# Shaping a nanobody against a fern cysteine proteinase inhibitor

The surface covered by this nanobody lay mostly across the β-strands of a cysteine proteinase inhibitor from the fern family Pteridaceae. It mixed hydrophobic and charged side chains, and extended to neighbouring loops and a helix. The structures and binding effects described here were all inferred by computation, and none was measured.

The target sequence: MAALGGIVEQQNNQEFSNLAKFAVDEHNTRENKQLSFIQLVSSKKQVVSGILYHLIVEVESEGLKKLYEAKVLEKAWQNFKSLESFVPYHGGKRQ

The starting nanobody: QVQLQESGGGLVQAGGSLRLSCAASGSISNINVMGWYRQAPGKLRELVAAINRYGRTGYADSVKGRFTISRDNAKNTVYLQMNSLKAEDTAVYYCNAARIRGDDATDYWGQGTQVTVSS

Folding the sequences together gives this model.
């Protein structure tokens, strides 16, 4: 198994939207928050021991729409999912 | 730099039990997920079990109900309790840790420990 560090843009789909919903629910539980999932904005994959998804997720909190970057590690198709980070996303160009 | 030290492998009779341990050391901040993979002769390495520091677990279907992964966060150590062992569980078992920091994602692997199940 080789480590592949490249991050590759994907077309959004229902499976990736479900990962985004998982990320919001997990963040709410961990941080005692009440964010409401609106939509998956973008998705990228990064091959590690499994797949690390880089998701831009739109949520609503107290009437305001906000963007977050969520990183979700998935191993062995649906058998294991772990939220690795959930941070505000401000946009910008890739370096 | 992360080092993973496996222990607990060996020869065991079918139907028996074995407990594997893996301790992580070094630059272990940002290690959330640890787990076990195995590789039998002539086969690809496959996930056996994984656990994060919040207690979420996952198992390969072939080991569900027989294997239990657990974690001691204070010691940065994961354990794999293997019960009702079968010949098809014979493999080299590898500890894995994923370190994710910003856009940097790195896997660390132990050297492996042999588990052999005899009839």
């Amino acid at each position: 198994m080789a480590a592949l560090g490249g991050i590759v843009e994907q077309q959004n789909n229902q499976e990736f939207s479900n990962l985004a919903k998982f990320a919001v629910d997990e963040h709410n539980t961990r941080e005692n928050k009440q964010l409401s999932f609106i939509q998956l904005v973008s998705s990228k994959k990064q091959v590690v021991s499994g797949i690390l998804y880089h998701l831009i997720v739109e949520v609503e909190s107290e009437g305001l729409k906000k963007l977050y970057e969520a990183k979700v590690l998935e191993k062995a198709w649906q058998n294991f999912k772990s939220l690795e980070s959930f941070v505000p996303y401000h946009g910008g160009k890739r370096q | 730099q992360v080092q993973l030290q496996e222990s607990g492998g060996g020869l065991v009779q079918a139907g028996g039990s074995l407990r594997l341990s893996c301790a992580a050391s070094g630059s272990i901040s940002n290690i959330n997920v640890m787990g076990w993979y195995r590789q039998a002769p002539g086969k690809l390495r496959e996930l056996v079990a994984a656990i994060n520091r919040y207690g979420r677990t996952g198992y390969a279907d072939s080991v569900k109900g027989r294997f239990t992964i657990s974690r001691d966060n204070a010691k940065n150590t994961v354990y794999l309790q293997m019960n009702s062992l079968k010949a098809e569980d014979t493999a080299v078992y590898y500890c894995n840790a994923a370190r994710i920091r910003g856009d940097d994602a790195t896997d660390y692997w132990g050297q492996g420990t042999q588990v052999t199940v005899s009839s």

In the starting model, the binder's CDR1 met the target's strands, CDR2 reached to the helix, and CDR3 and the framework shared the target loop carrying Val48 and Ser49. Each mutant was made from, and compared with, the working design, meaning the best one up to that point.

## Y59T/A98L

In the binder's CDR2, Tyr59 made a backbone hydrogen bond to target Asn79, while Ala98 in CDR3 only grazed target Leu73. The mutant ranked far higher and became the working design.

Leu98 nestled against target Val48 and Leu73, and Thr59 hardly reached Asn79. Elsewhere, binder Asn96 gained a hydrogen bond to target Ser49, and binder Asp103 lost its backbone bond to target Gln46. Filling a hydrophobic gap with leucine seemed the likeliest benefit, although neither substitution was tested alone.

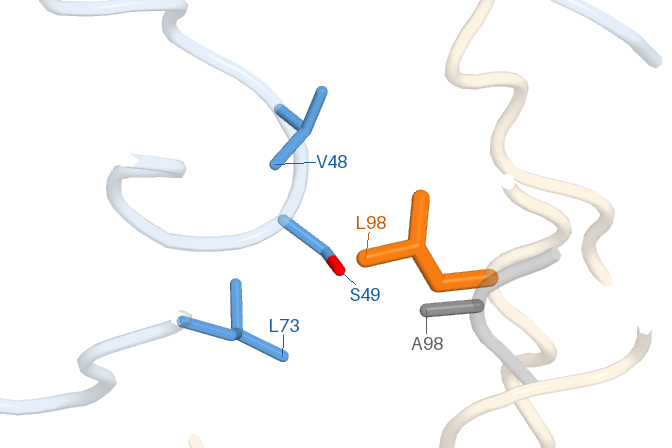
A98L beside target Val48, Ser49 and Leu73, with the old side chain gray, the new one orange and target residues blue. Dashes in these pictures mark polar contacts in a single prediction; the description keeps to bonds found in a majority of the models.

## R56W/I100K

Arg56 in CDR2 formed a salt bridge with Glu26 on the target helix, and Ile100 in CDR3 rested against target Leu52 and Glu84. The predicted effect was strongly negative.

The mutant could not be placed reliably, so its contacts were unknown. Removing a charge pair and putting lysine beside a hydrophobic residue were both plausible costs.

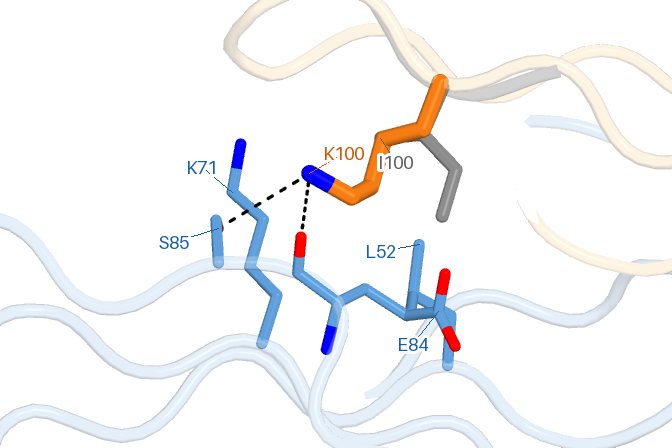
I100K with target Leu52, Lys71, Glu84 and Ser85.

## Y54N/L98M

Tyr54 in CDR2 lay against target Arg30, and Leu98 against target Val48 and Leu73. Replacing them was predicted to impair binding severely.

Yet Asn54 kept the contact with Arg30 and added a hydrogen bond, while Met98 touched Val48, Leu73 and also Ser49. The contacts did not explain the loss. Perhaps a broad ring or a less flexible aliphatic chain had fitted better.

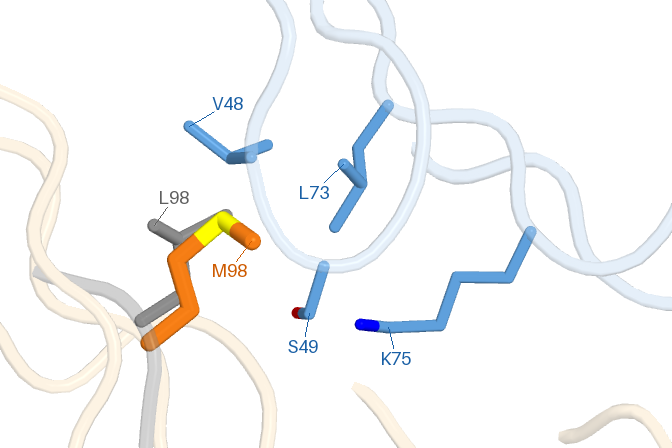
L98M among target Val48, Ser49, Leu73 and Lys75.

## I100V/G102L

Ile100 touched target Leu52 and Glu84, and nearby Gly102 bonded through its backbone to target Lys71. This mutant ranked about level with the working design and was not kept.

Val100 and Leu102 preserved those interactions. Binder Arg101 added a backbone bond to Lys71, and binder Asp103 no longer sat near the like charge of target Glu69. Valine apparently served much as isoleucine had, and a backbone bond did not require a particular side chain.

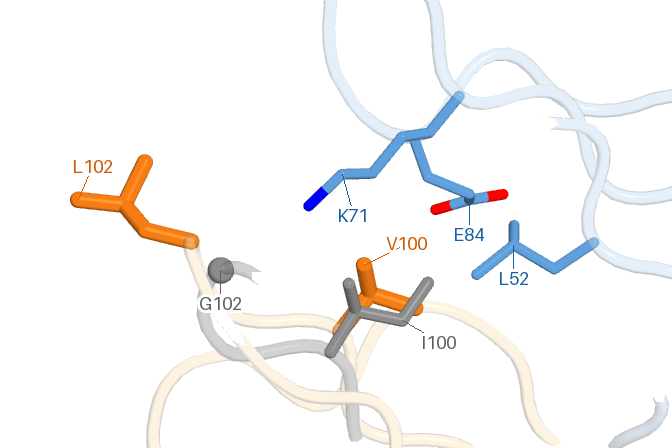
I100V/G102L near target Leu52, Lys71 and Glu84.

## Y54Q/D107G

Tyr54 leaned on target Arg30. Asp107 in CDR3 lay against target Val48 and Ser49, hydrogen-bonding to the serine's backbone and side chain. With these substitutions, the modelled interface deteriorated.

Gln54 still touched Arg30 and now bonded to it, but Gly107 made no lasting contact. Releasing the target loop probably contributed, as might the loss of the ring.

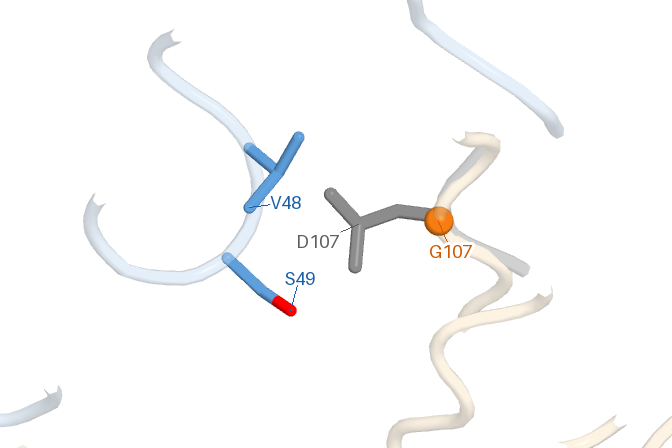
D107G opposite target Val48 and Ser49.

## N32D/Y108G

Asn32 in CDR1 touched and hydrogen-bonded to target Glu84, whereas Tyr108 in CDR3 had no consistent target partner. The mutant ranked lower.

Asp32 lost the bond and put negative charge beside Glu84, although binder Asp103 regained its backbone bond to target Gln46. Repulsion was a reasonable explanation, but glycine at 108 could also have loosened CDR3.

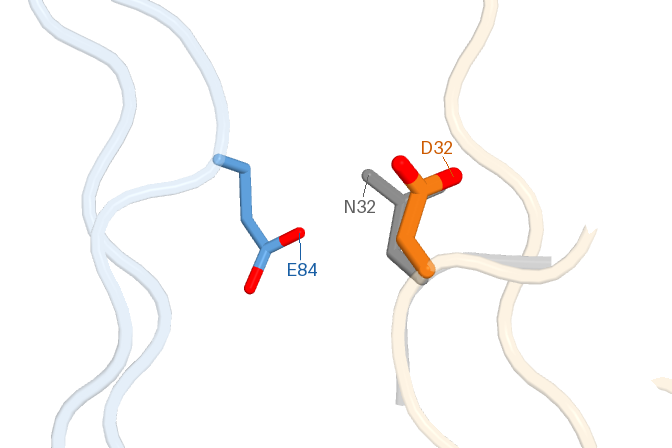
N32D next to target Glu84.

## T59S/T106S

Thr59 brushed target Asn79, and Thr106 in CDR3 had no stable contact with the target. Predicted binding was essentially unchanged, and the working design stayed.

Ser59 recovered the backbone bond to Asn79, while Ser106 remained unengaged. Neither that bond nor the threonine methyl groups seemed to count for much.

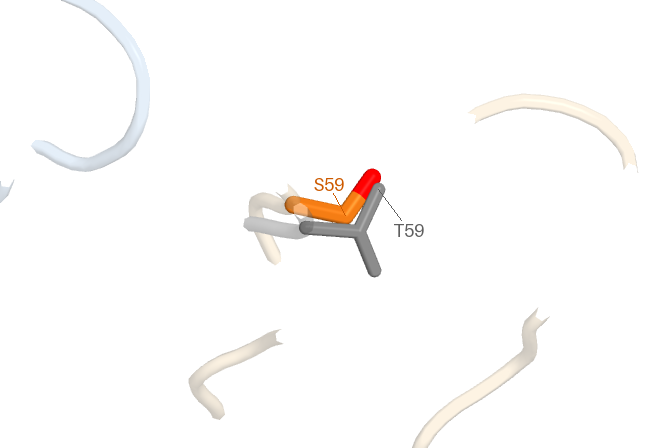
T59S, with no target residue near enough to be drawn.

## T57A/T106S

Thr57 in CDR2 skimmed target Asn79 and Phe80, and Thr106 again lacked a partner. The predicted effect was roughly neutral, and neither substitution was retained.

Ala57 just reached Phe80, and Ser106 found no contact. Trimming these peripheral side chains apparently cost little.

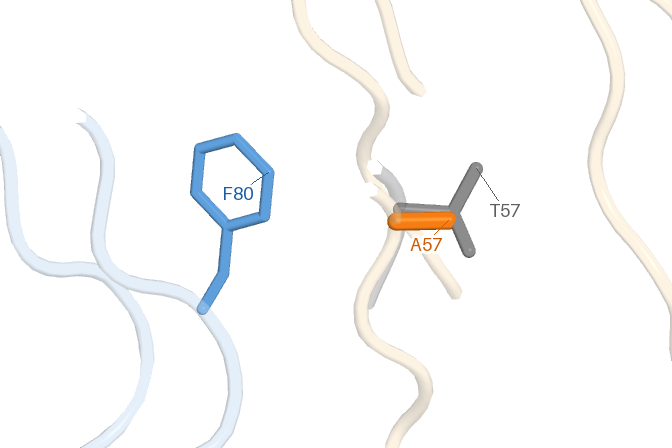
T57A near target Phe80.

## D107N/Y108L

Asp107 gripped the target's Val48–Ser49 loop, while its neighbour Tyr108 made no regular contact. This pair was predicted to destabilize the complex.

Asn107 still touched Ser49 and bonded to its side chain, but lost the serine's backbone and Val48. Leu108 gained nothing. An amide may have suited the loop less well than a carboxylate, though removing Tyr108 could also have mattered.

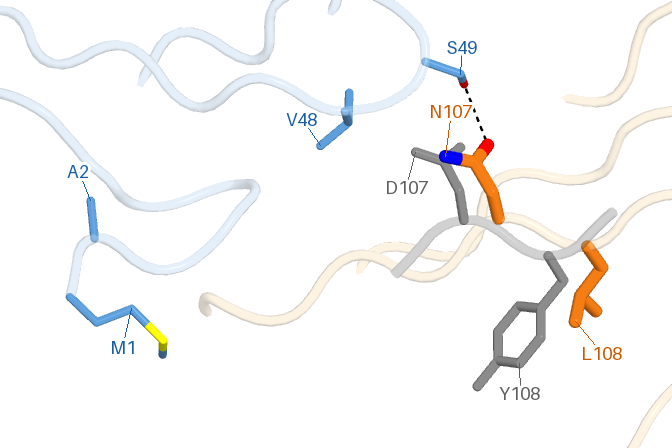
D107N/Y108L with target Met1, Ala2, Val48 and Ser49.

## A50S/D107I

Ala50 in CDR2 sat against target Lys75 and Phe80, and Asp107 bonded to target Ser49. The modelled interface deteriorated sharply.

Ser50 kept Phe80 and hydrogen-bonded to Lys75, and framework Leu47 picked up target Gln78. Ile107 touched target Leu4, Val48 and Ser49 without hydrogen bonds. The extra contacts presumably could not offset the lost bonds, or the cost of burying a hydroxyl at 50.

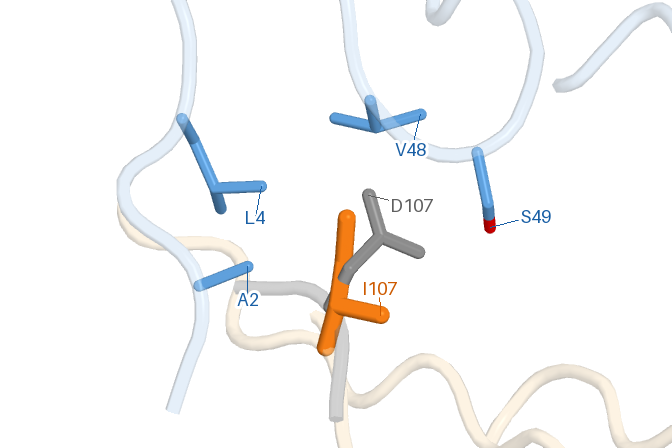
D107I among target Ala2, Leu4, Val48 and Ser49.

## N96G/D107E

Asn96 and Asp107 of CDR3 both hydrogen-bonded to target Ser49. Their joint replacement ranked far lower.

Glu107 preserved the aspartate's interactions and added target Leu4. Gly96, however, lost touch with the target, and framework Tyr37 lost its bond to the Ser49 backbone. This suggested a disrupted network around the serine, although the longer glutamate might have added strain.

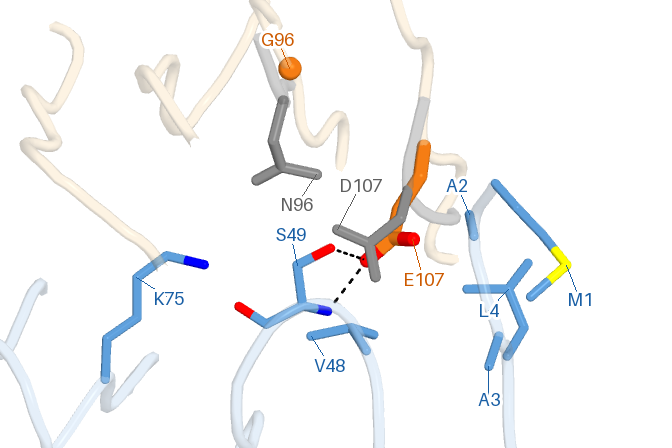
N96G/D107E with target Val48, Ser49, Lys75 and the target's N-terminal residues.

## T59L/T106R

Thr59 made only glancing contact with target Asn79, and Thr106 had no settled partner. These substitutions were predicted to improve binding, and the mutant became the working design, with Leu98 still in place.

Leu59 made the backbone bond to Asn79, while Arg106 had no persistent contact. Since Ser59 had made that bond without benefit, the contacts left the gain unexplained. Altered loop shape or overall charge remained possibilities.

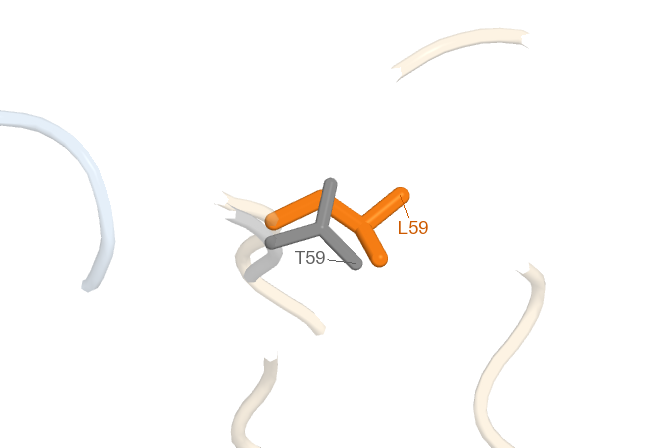
T59L, with no target residue within drawing distance.

## L59D/N96L

Leu59 bonded through its backbone to target Asn79, and Asn96 bonded to target Ser49. The predicted effect was large and negative.

Asp59 kept its backbone bond, but Leu96 could only rest against Ser49. As with glycine at 96, depriving the serine of a polar partner was a likely cost, and the new charge at 59 may have added to it.

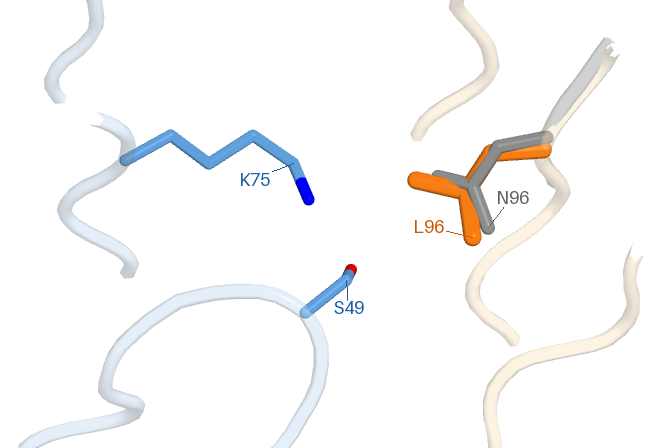
N96L beside target Ser49 and Lys75.

## T57L/G58R

Thr57 and Gly58 in CDR2 each lightly touched target Asn79 and Phe80. The mutant ranked far below the working design.

Leu57 only grazed Phe80, while Arg58 pressed against both target residues, so lost contact hardly explained the result. The glycine may have allowed a backbone shape or a close approach that arginine could not.

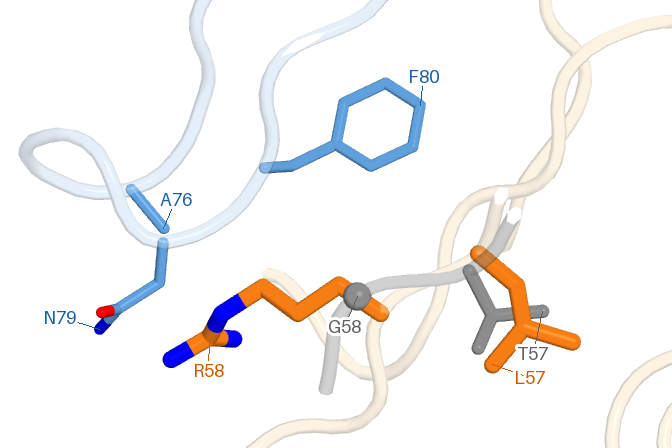
T57L/G58R near target Ala76, Asn79 and Phe80.

## Y54G/I100F

Tyr54 lay along target Arg30, and Ile100 met target Leu52 and Glu84. The substitutions were predicted to destabilize the complex greatly.

Gly54 lost Arg30, whereas Phe100 retained the isoleucine's partners. Binder Asn32 gained a bond to target Ser82, and binder Asp103 lost contact with target Ile7. The missing tyrosine ring, crowding by phenylalanine, or both could have been responsible.

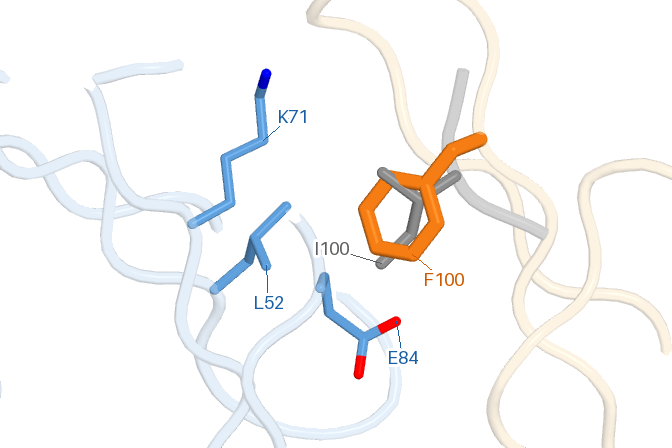
I100F with target Leu52, Lys71 and Glu84.

## A50G/Y54F

Ala50 was tucked against target Lys75 and Phe80, and Tyr54 against target Arg30. Predicted binding was heavily impaired.

Gly50 lost Lys75 and scarcely reached Phe80, while Phe54 stayed on Arg30. Removing the alanine's methyl group probably left a gap, but a role for the tyrosine hydroxyl could not be excluded.

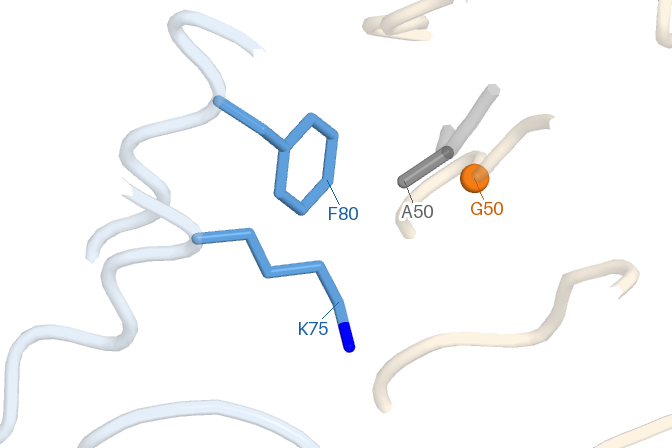
A50G beside target Lys75 and Phe80.

## Y54D/I100E

Here acidic residues replaced Tyr54, which touched target Arg30, and Ile100, which touched target Leu52 and Glu84. The mutant ranked much lower.

No dependable binding geometry emerged. Aspartate might in principle have paired with Arg30, but it lacked the ring's surface, and Glu100 would probably have been repelled by Glu84 and poorly matched to Leu52.

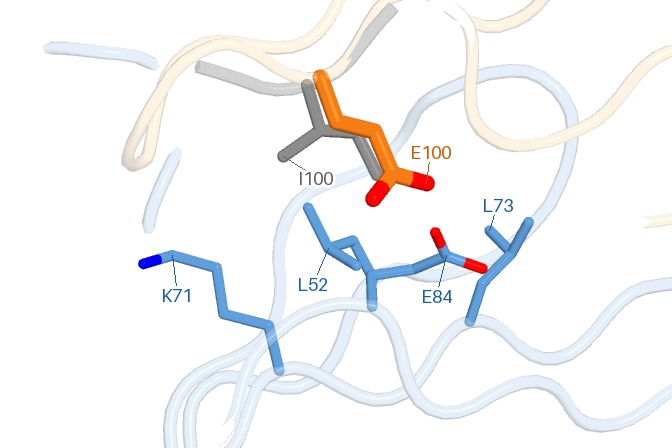
I100E laid onto the earlier design's pose, with target Leu52, Lys71, Leu73 and Glu84.

## N32R/D107N

Asn32 hydrogen-bonded to target Glu84, and Asp107 held target Val48 and Ser49. The modelled interface deteriorated severely.

Arg32 touched Glu84 and bonded to its backbone, forming no salt bridge. Asn107 again lost Val48 and the Ser49 backbone, and binder Asp103 lost target Ile7. The recurring pattern suggested a need for the carboxylate, though D107N was never tested alone.

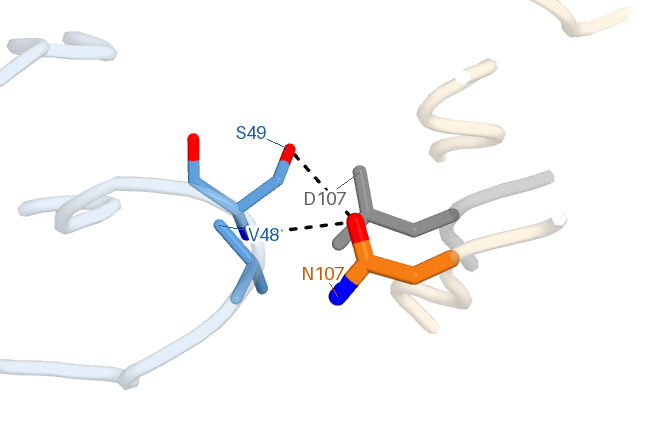
D107N opposite target Val48 and Ser49.

## Y59L/A98L/T106R

The best design overall came from Y59T/A98L followed by T59L/T106R. It ranked far higher than the starting nanobody, and its interface was predicted with moderate confidence.

Its sequence: QVQLQESGGGLVQAGGSLRLSCAASGSISNINVMGWYRQAPGKLRELVAAINRYGRTGLADSVKGRFTISRDNAKNTVYLQMNSLKAEDTAVYYCNALRIRGDDARDYWGQGTQVTVSS

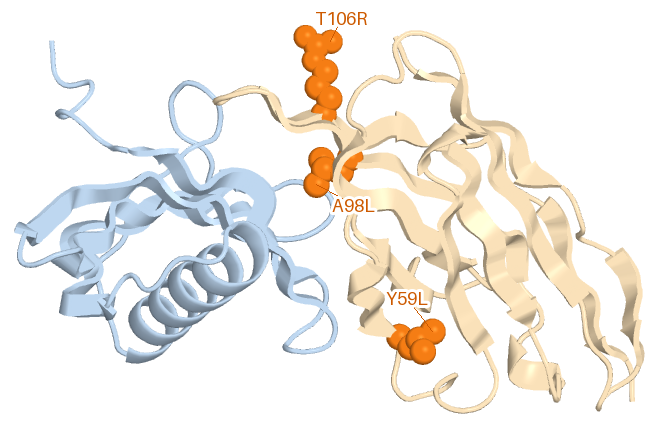
The whole final complex, with the target pale blue, the binder pale orange and the Y59L/A98L/T106R side chains as orange spheres.

## What the target wanted from a binder

Because the substitutions came in pairs, preferences at single positions remained inferences. The predictions favored well-fitted nonpolar side chains over the target's strands: leucine at binder position 98 against Val48 and Leu73, isoleucine or valine at 100 against Leu52, and alanine at 50 against Lys75 and Phe80.

Around target Ser49, they favored hydrogen-bonding partners, namely binder Asn96 and Asp107 alongside Tyr37. They also favored binder Asn32 at target Glu84, and binder Tyr54 and Arg56 at the target helix's Arg30 and Glu26. Binder Val33, Tyr37, Leu47, Asn52 and Asp103 contributed contacts but were never varied. Leu59 and Arg106 were favored together for unclear reasons, while alanine at 57 and leucine at 102 appeared tolerable.

The predictions argued against acidic side chains facing target Glu84, charge or aromatic bulk at binder position 100, a large residue at 58, replacing Ala50 or Tyr54, and giving up hydrogen bonds to target Ser49, even in exchange for more contact.